# Designing a minibinder for L-rhamnose mutarotase

The target is bacterial L-rhamnose mutarotase: MQKFGQVIRLKPEHYDEYVKAHAEVWPEVLAQIKASHIQNYSIFHHDGLLFAYFEYVGHDFEGDMAAMAADPITQKWWAWMKPMQQPLPEAGEAWWQNMEQVFELN

Starting binder: GPEEILERARELFREAGPKYAPLFEQFLREFREIVEEGRRRGLSPEEVYREALELYEIYERALEYAATGIMPF

Predicted structure:
Amino acid sequence: MQKFGQVIRLKPEHYDEYVKAHAEVWPEVLAQIKASHIQNYSIFHHDGLLFAYFEYVGHDFEGDMAAMAADPITQKWWAWMKPMQQPLPEAGEAWWQNMEQVFELN
Amino acid sequence: GPEEILERARELFREAGPKYAPLFEQFLREFREIVEEGRRRGLSPEEVYREALELYEIYERALEYAATGIMPF
């Protein structure tokens, strides 16, 4: 199992829209996330930042992410979300900045 | 024709690498469905080409996202 902690900026003018959308995520998008072996996916907001946590329990992360990215409904959701978010400067080409895990209790 | 799309997809996935072989198999299943449905509906080769091109573009974007690890959720 791999654990991911990620951070990105949410544009302040899109806060209400983003939160409302995530209260009612399209069922097909949720199904694809589960089919991609992602679990315990949570997003938290504080001071203009979105903090995501999820766990990956598959065997081929890059392959599972590519399959998720090839889902047409998921692509529509991502196209809607992307303009609301602003990658941090240090993320480079990545969208969410991966954070270092500094503690774990099992 | 739609065969041109298949050839482009083979090159795309060859460059992406063998770890994406399962994704290429998924593309092939969907491509075959487009061709088969086009035959049943009597679509022209140009119409089938346009549907196959749309499919190709979805997978091209998918590989781009996979290379960067992006999930704009």

Nothing here rests on binding measurements; every structure and outcome is a prediction.

## Candidate 1

Q: Could you check whether p.Pro72Ala gives the target a stronger partner than the starting binder?

A: No, an equivalent one is predicted, so the starting design remains the running best. Pro72, in the binder's terminal loop, rests against target Trp78, Lys82 and Trp95. Alanine gives up Trp95, while binder Ile70 picks up target Trp78. A small side chain seems sufficient here.

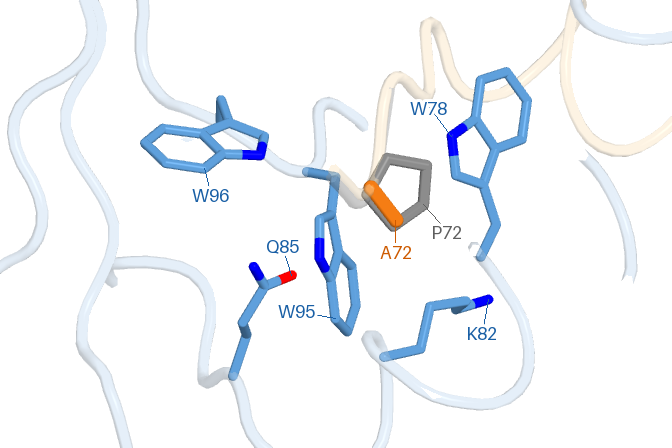
p.Pro72Ala, with the old side chain gray, the new one orange, and target residues including Trp78, Lys82 and Trp95 blue. Throughout, dashed lines are the polar contacts of just the one model drawn; the description keeps to bonds found in a majority of the models.

## Candidate 2

Q: Could p.Ala62Phe with p.Pro72Gln give the binder a tighter hold?

A: No, a far looser hold is predicted, and both are dropped. The binder can no longer be placed on the target with confidence. Its Ala62, in helix 3, normally lies against target Ala69 and Ala70, where a phenyl ring may not fit, but the loop mutation could also be responsible.

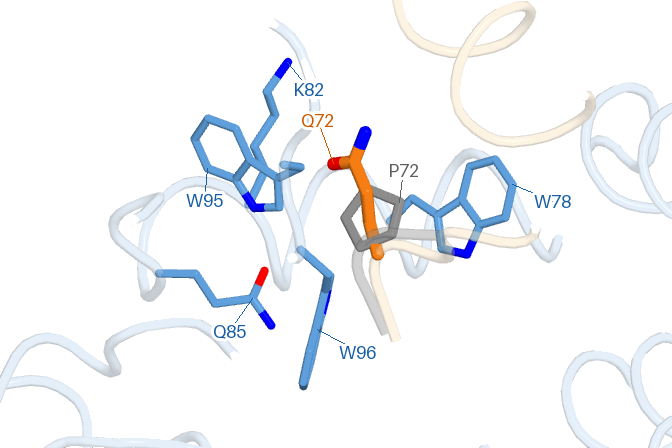
p.Pro72Gln, with target Trp78, Lys82 and Trp95.

## Candidate 3

Q: How would you characterise the effect of p.Lys19Asn on binding?

A: Neutral: predicted binding is essentially unaltered, and lysine stays. In binder helix 2, Lys19 forms a salt bridge with target Glu62, which the shorter, uncharged asparagine hardly reaches. Binder Tyr20 now leans on that glutamate, perhaps compensating.

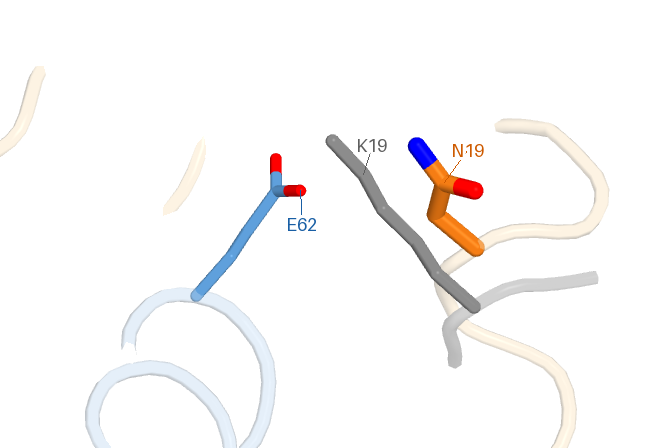
p.Lys19Asn, with target Glu62.

## Candidate 4

Q: Does p.Thr68Lys give the target a stronger partner than the running best?

A: Yes, a stronger partner is predicted, and it becomes the running best. At the end of binder helix 3, threonine only grazes target Glu93 and Ala94. Lysine lies along Glu93 and forms a salt bridge with it, so both length and positive charge probably help.

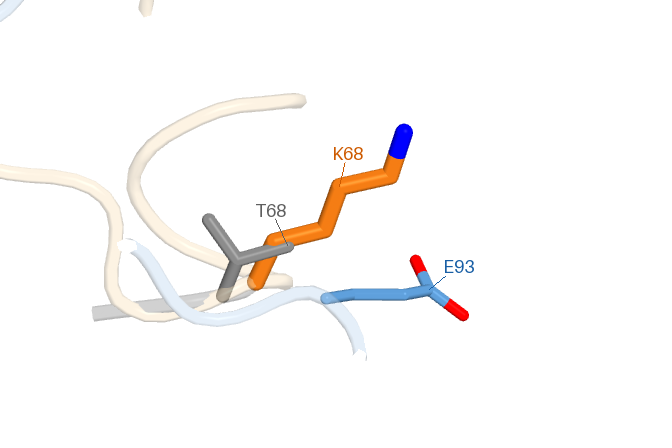
p.Thr68Lys, with target Glu93.

## Candidate 5

Q: Could p.Ile58Leu tighten the binder's hold?

A: Yes, a tighter hold is predicted, and leucine is carried forward. Both residues, in binder helix 3, touch target Ala70, Pro72 and Gln75 and make a backbone hydrogen bond to Gln75. The contacts do not explain the gain, though leucine generally suits a helix better.

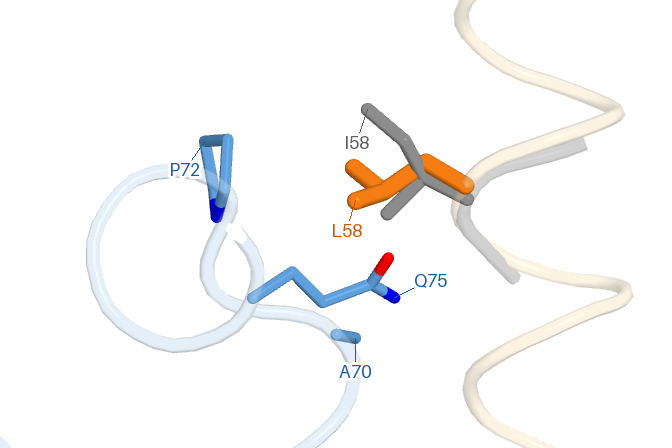
p.Ile58Leu, with target Ala70, Pro72 and Gln75.

## Candidate 6

Q: What is the effect of p.Gln26Arg with p.Met71Phe on binding?

A: Favourable: predicted binding improves, and both join the running best. In binder helix 2, Gln26 merely brushes target Ala70, whereas arginine reaches far enough to hydrogen-bond to the backbone of target Ala67 and Ala70.

In the binder's loop, Phe71 keeps methionine's contact with target Trp78 and its backbone bond to Trp96, but trades target Tyr41, Phe54 and Met68 for Met65. Binder Gly69 also gains a backbone-to-backbone bond with target Trp95. Neither mutation can be credited alone.

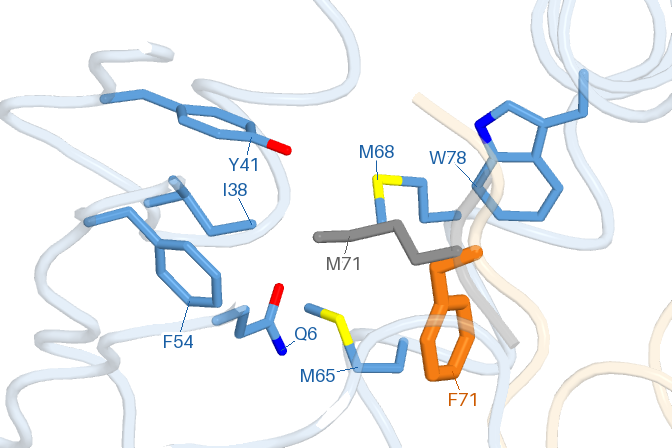
p.Met71Phe, with target Tyr41, Phe54, Met65, Met68 and Trp78.

## Candidate 7

Q: Would p.Pro72Met give the target a stronger partner?

A: No, a weaker one is predicted, so proline stays. Methionine still meets target Trp78, Lys82 and Trp95, but the backbone bonds from binder Gly69 to target Trp95 and binder Phe71 to target Trp96 disappear. The longer side chain may push the loop out of alignment.

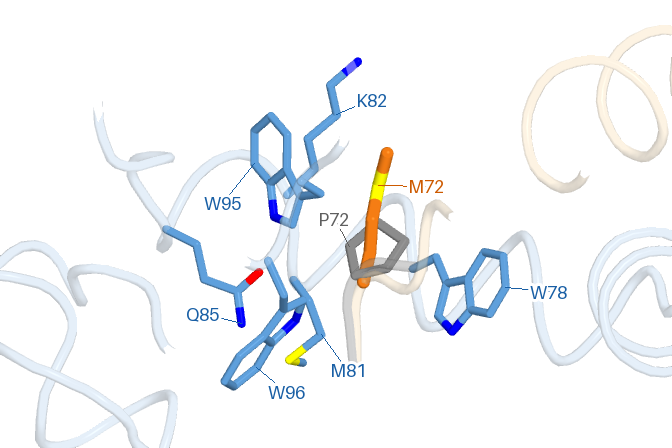
p.Pro72Met, with target Trp78, Lys82, Trp95 and Trp96.

## Candidate 8

Q: Could p.Phe73Gln give the binder a tighter hold?

A: No, the predicted hold stays similar, and phenylalanine remains. The binder's last residue occupies a pocket lined by target His22, Val25, Val29, Ile33, Tyr41, Ile43 and Trp77, with a backbone hydrogen bond to Tyr18. Glutamine packs only against Tyr41, yet keeps that bond and adds a backbone bond to His22. Polar contacts may offset the lost packing.

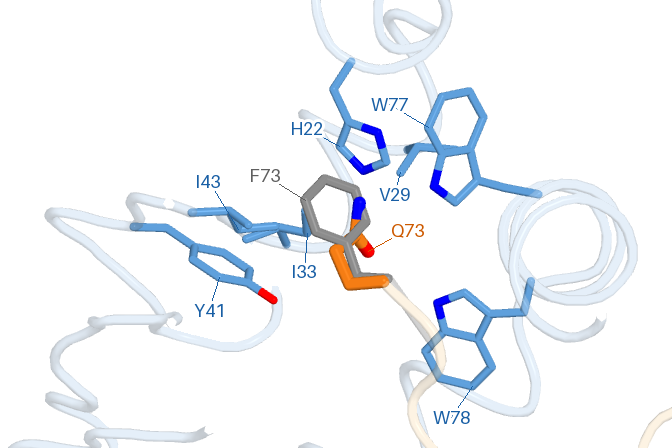
p.Phe73Gln, with target His22, Tyr41, Ile43 and Trp77.

## Candidate 9

Q: How would you characterise the effect of p.Phe31Tyr on binding?

A: Neutral: predicted binding barely changes, and the running best stands. Neither ring at this position in binder helix 2 makes lasting contact with the target, so the added hydroxyl presumably has little to offer the interface.

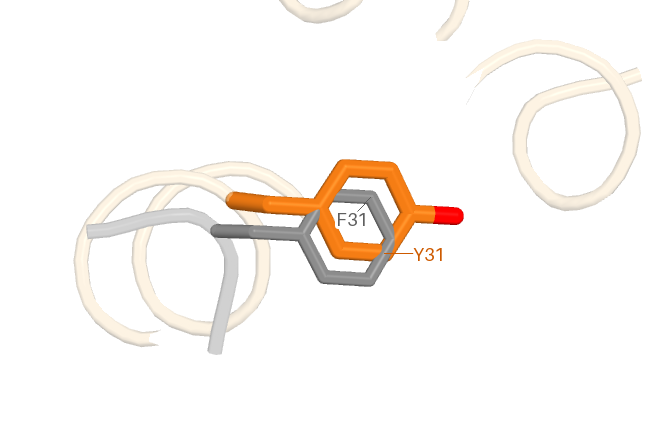
p.Phe31Tyr, with no target residue near enough to draw.

## Candidate 10

Q: Does p.Glu25Pro give the target a stronger partner than the running best?

A: Yes, a stronger partner is predicted, and proline is carried forward. Neither residue, in binder helix 2, touches the target consistently, although binder Lys19 now packs against target Glu62. Proline often bends helices and might reposition this one, but the contacts leave the gain largely unexplained.

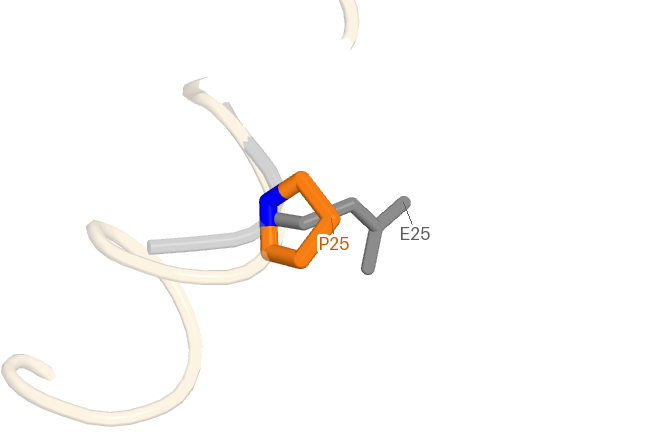
p.Glu25Pro, with no target residue within drawing range.

## Candidate 11

Q: Could p.Phe73Pro tighten the binder's hold?

A: No, a much looser hold is predicted, and the mutation is dropped. Proline still touches target His22, Tyr41, Ile43 and Trp77, but loses Val25, Val29, Ile33 and the backbone bond to Tyr18. Binder Arg26 also loses its bonds to the target backbone. Since glutamine is tolerated with even less packing, proline's constrained backbone is the likelier problem.

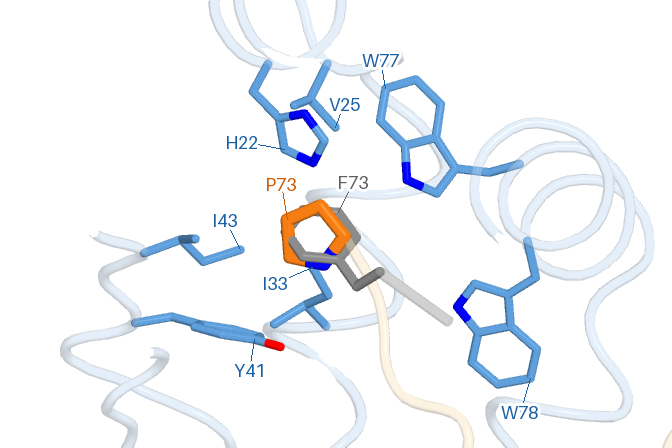
p.Phe73Pro, with target His22, Tyr41, Ile43 and Trp77.

## Candidate 12

Q: What effect does p.Lys68Leu have on binding?

A: Unfavourable: predicted binding suffers, so lysine stays. In the running best, binder Lys68 lies along target Glu93 and bonds backbone to backbone with Ala94, though its earlier salt bridge is absent. Leucine keeps only the Glu93 packing. A long, positive side chain seems better suited to this acidic neighbour.

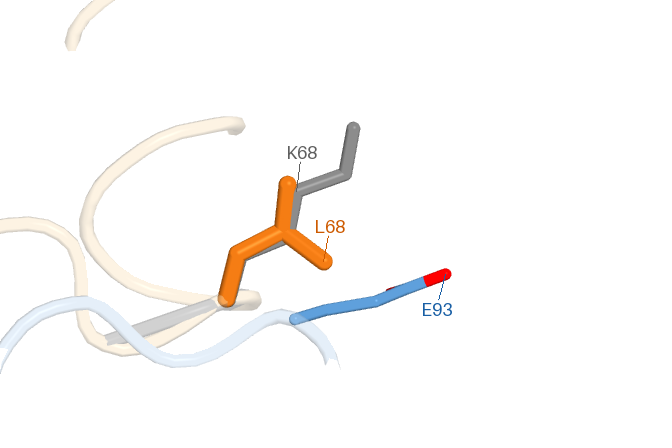
p.Lys68Leu, with target Glu93.

## Candidate 13

Q: Do p.Tyr59Trp and p.Phe71Ile together give the target a stronger partner?

A: No, a far weaker one is predicted, and neither is kept. Trp59, in binder helix 3, touches target Ala70 as tyrosine does. Binder Ile71 retains phenylalanine's contacts and adds target Met68. Elsewhere, binder Leu23 leaves target Ala67, and hydrogen bonds from binder Arg26 to target Ala70 and binder Lys68 to target Ala94 vanish. Either the bulkier ring or the branched loop residue could be shifting the binder.

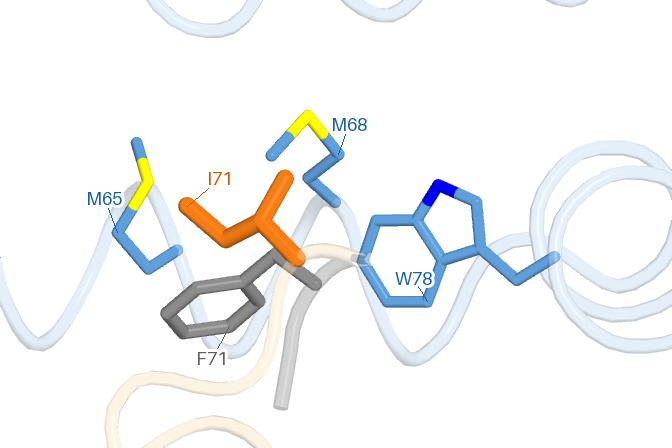
p.Phe71Ile, with target Met65, Met68 and Trp78.

## Candidate 14

Q: Could p.Ala66Lys with p.Phe71Tyr give the binder a tighter hold?

A: No, the predicted hold is far looser, and both are discarded. Binder Ala66, in helix 3, faces the target's own Ala66. Lysine extends to target Met65 and Glu62, forming a salt bridge with the latter, while binder Lys19 and Tyr20 lose their packing on Glu62. Binder Tyr71 keeps phenylalanine's contacts. Crowding by lysine or a hydroxyl in nonpolar surroundings could each explain the loss.

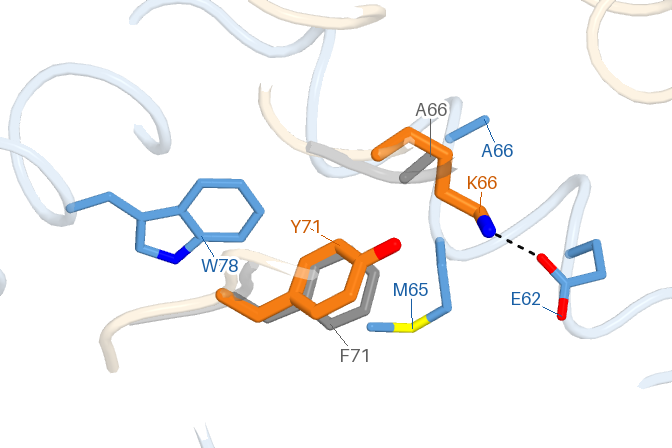
p.Phe71Tyr and p.Ala66Lys, with target Glu62, Met65, Ala66 and Trp78.

## Candidate 15

Q: How would you characterise the effect of p.Leu23Met with p.Pro72His?

A: Strongly unfavourable: predicted binding suffers greatly, and the running best stands. In binder helix 2, Leu23 covers target Ala66 and Ala67, but methionine touches only Ala66. Binder His72 keeps proline's neighbours and adds a hydrogen bond to target Trp95, yet binder Arg26 and Lys68 lose their bonds to target Ala70 and Ala94, respectively. Either mutation may disturb the fit.

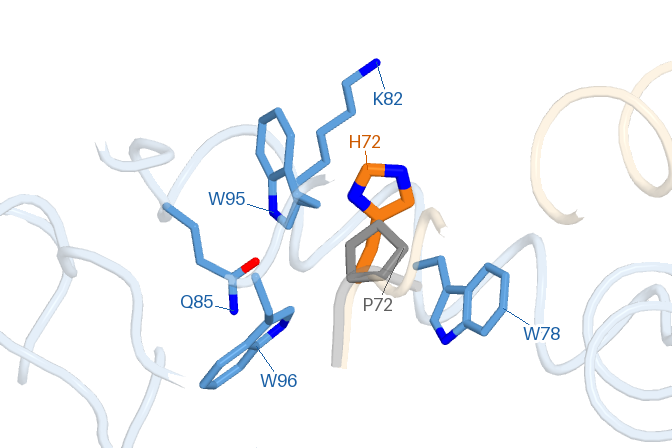
p.Pro72His, with target Trp78, Lys82 and Trp95.

## Candidate 16

Q: Would p.Leu58Gln with p.Lys68Ser give the target a stronger partner?

A: No, a much weaker one is predicted, so neither is retained. Binder Gln58 hydrogen-bonds to the backbone of target Ala70 but gives up leucine's packing on Ala70 and Gln75. Binder Ser68 scarcely reaches target Glu93 or Ala94. Bonds from binder Arg26 to target Ala70 and binder Gly69 to target Trp95 also go. Both mutations reduce packing, and their effects cannot be separated.

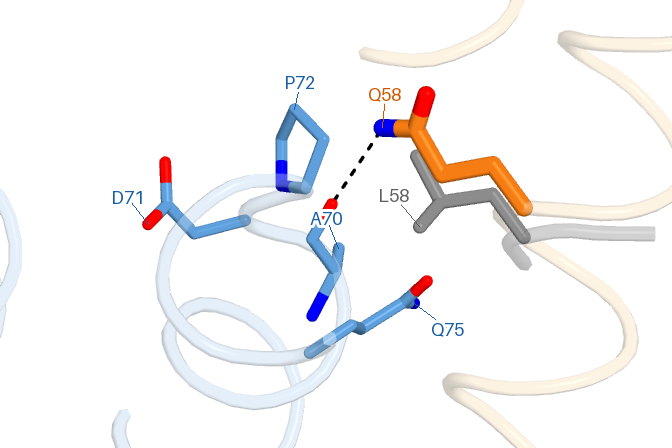
p.Leu58Gln, with target Ala70, Pro72 and Gln75.

## Candidate 17

Q: Could p.Leu23Phe tighten the binder's hold?

A: No, a far looser hold is predicted, and leucine stays. The ring adds target Gly63 to leucine's contacts with Ala66 and Ala67. However, binder Lys19 and Tyr20 stop packing on target Glu62, and binder Arg26 loses its bond to target Ala67. The extra bulk probably props the helices apart.

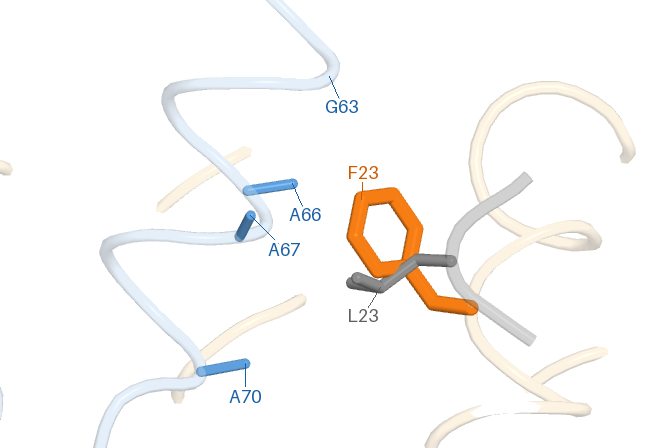
p.Leu23Phe, with target Gly63, Ala66 and Ala67.

## Candidate 18

Q: What is the effect of p.Pro72Leu on binding?

A: Unfavourable: predicted binding suffers, and proline remains. Leucine keeps the contacts with target Trp78, Lys82 and Trp95, and binder Lys68 regains its salt bridge to target Glu93. But backbone bonds from binder Lys68 and Gly69 to target Ala94 and Trp95 are lost. As with methionine, a larger side chain appears to unsettle the loop.

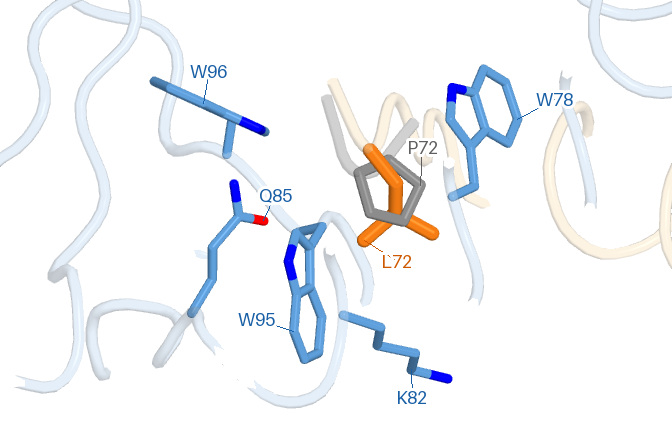
p.Pro72Leu, with target Trp78, Lys82 and Trp95.

## The best design

Candidate 10 is the best overall, carrying p.Glu25Pro, p.Gln26Arg, p.Ile58Leu, p.Thr68Lys and p.Met71Phe. It is predicted to bind far better than the starting design, and its interface is modelled with confidence.

Final binder: GPEEILERARELFREAGPKYAPLFPRFLREFREIVEEGRRRGLSPEEVYREALELYELYERALEYAAKGIFPF

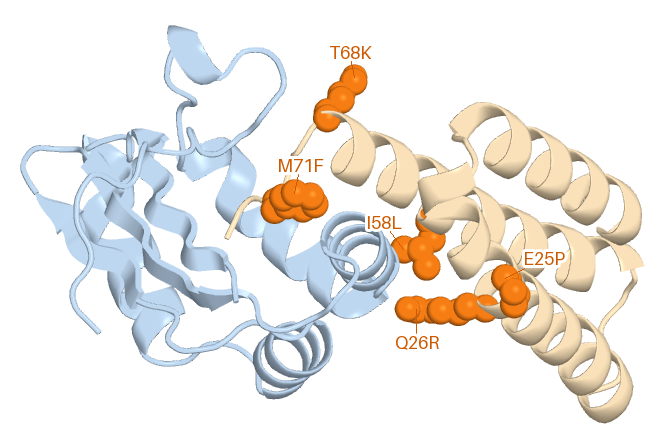
The final complex, with the target pale blue, the binder pale orange and the mutated side chains as orange spheres.

## What this target wants

Against the target's alanine-rich helix, from Ala66 to Ala70, the predictions favor a close, mostly nonpolar fit: leucine at binder positions 23 and 58, supported by Tyr59, Ala62 and Ala66. Phenylalanine at 23 is costly, and enlarging 59, 62 or 66 looks risky, though each is tested only in a pair. Binder Arg26 reaches the target's backbone here, while Pro25 seems to help indirectly.

Near target Glu93, the predictions favor lysine at binder position 68. The salt bridge from binder Lys19 to target Glu62 appears dispensable.

In the binder's tail, they favor preserving the backbone bonds to target Ala94, Trp95, Trp96 and Tyr18. The best design has a nonpolar ring at 71, adopted together with Arg26. Position 72 should stay compact, as proline or alanine, rather than methionine or leucine. Position 73 accepts phenylalanine or glutamine, but proline is best avoided. Throughout, the predictions give little reward for a new contact that comes at the expense of established packing and backbone bonds.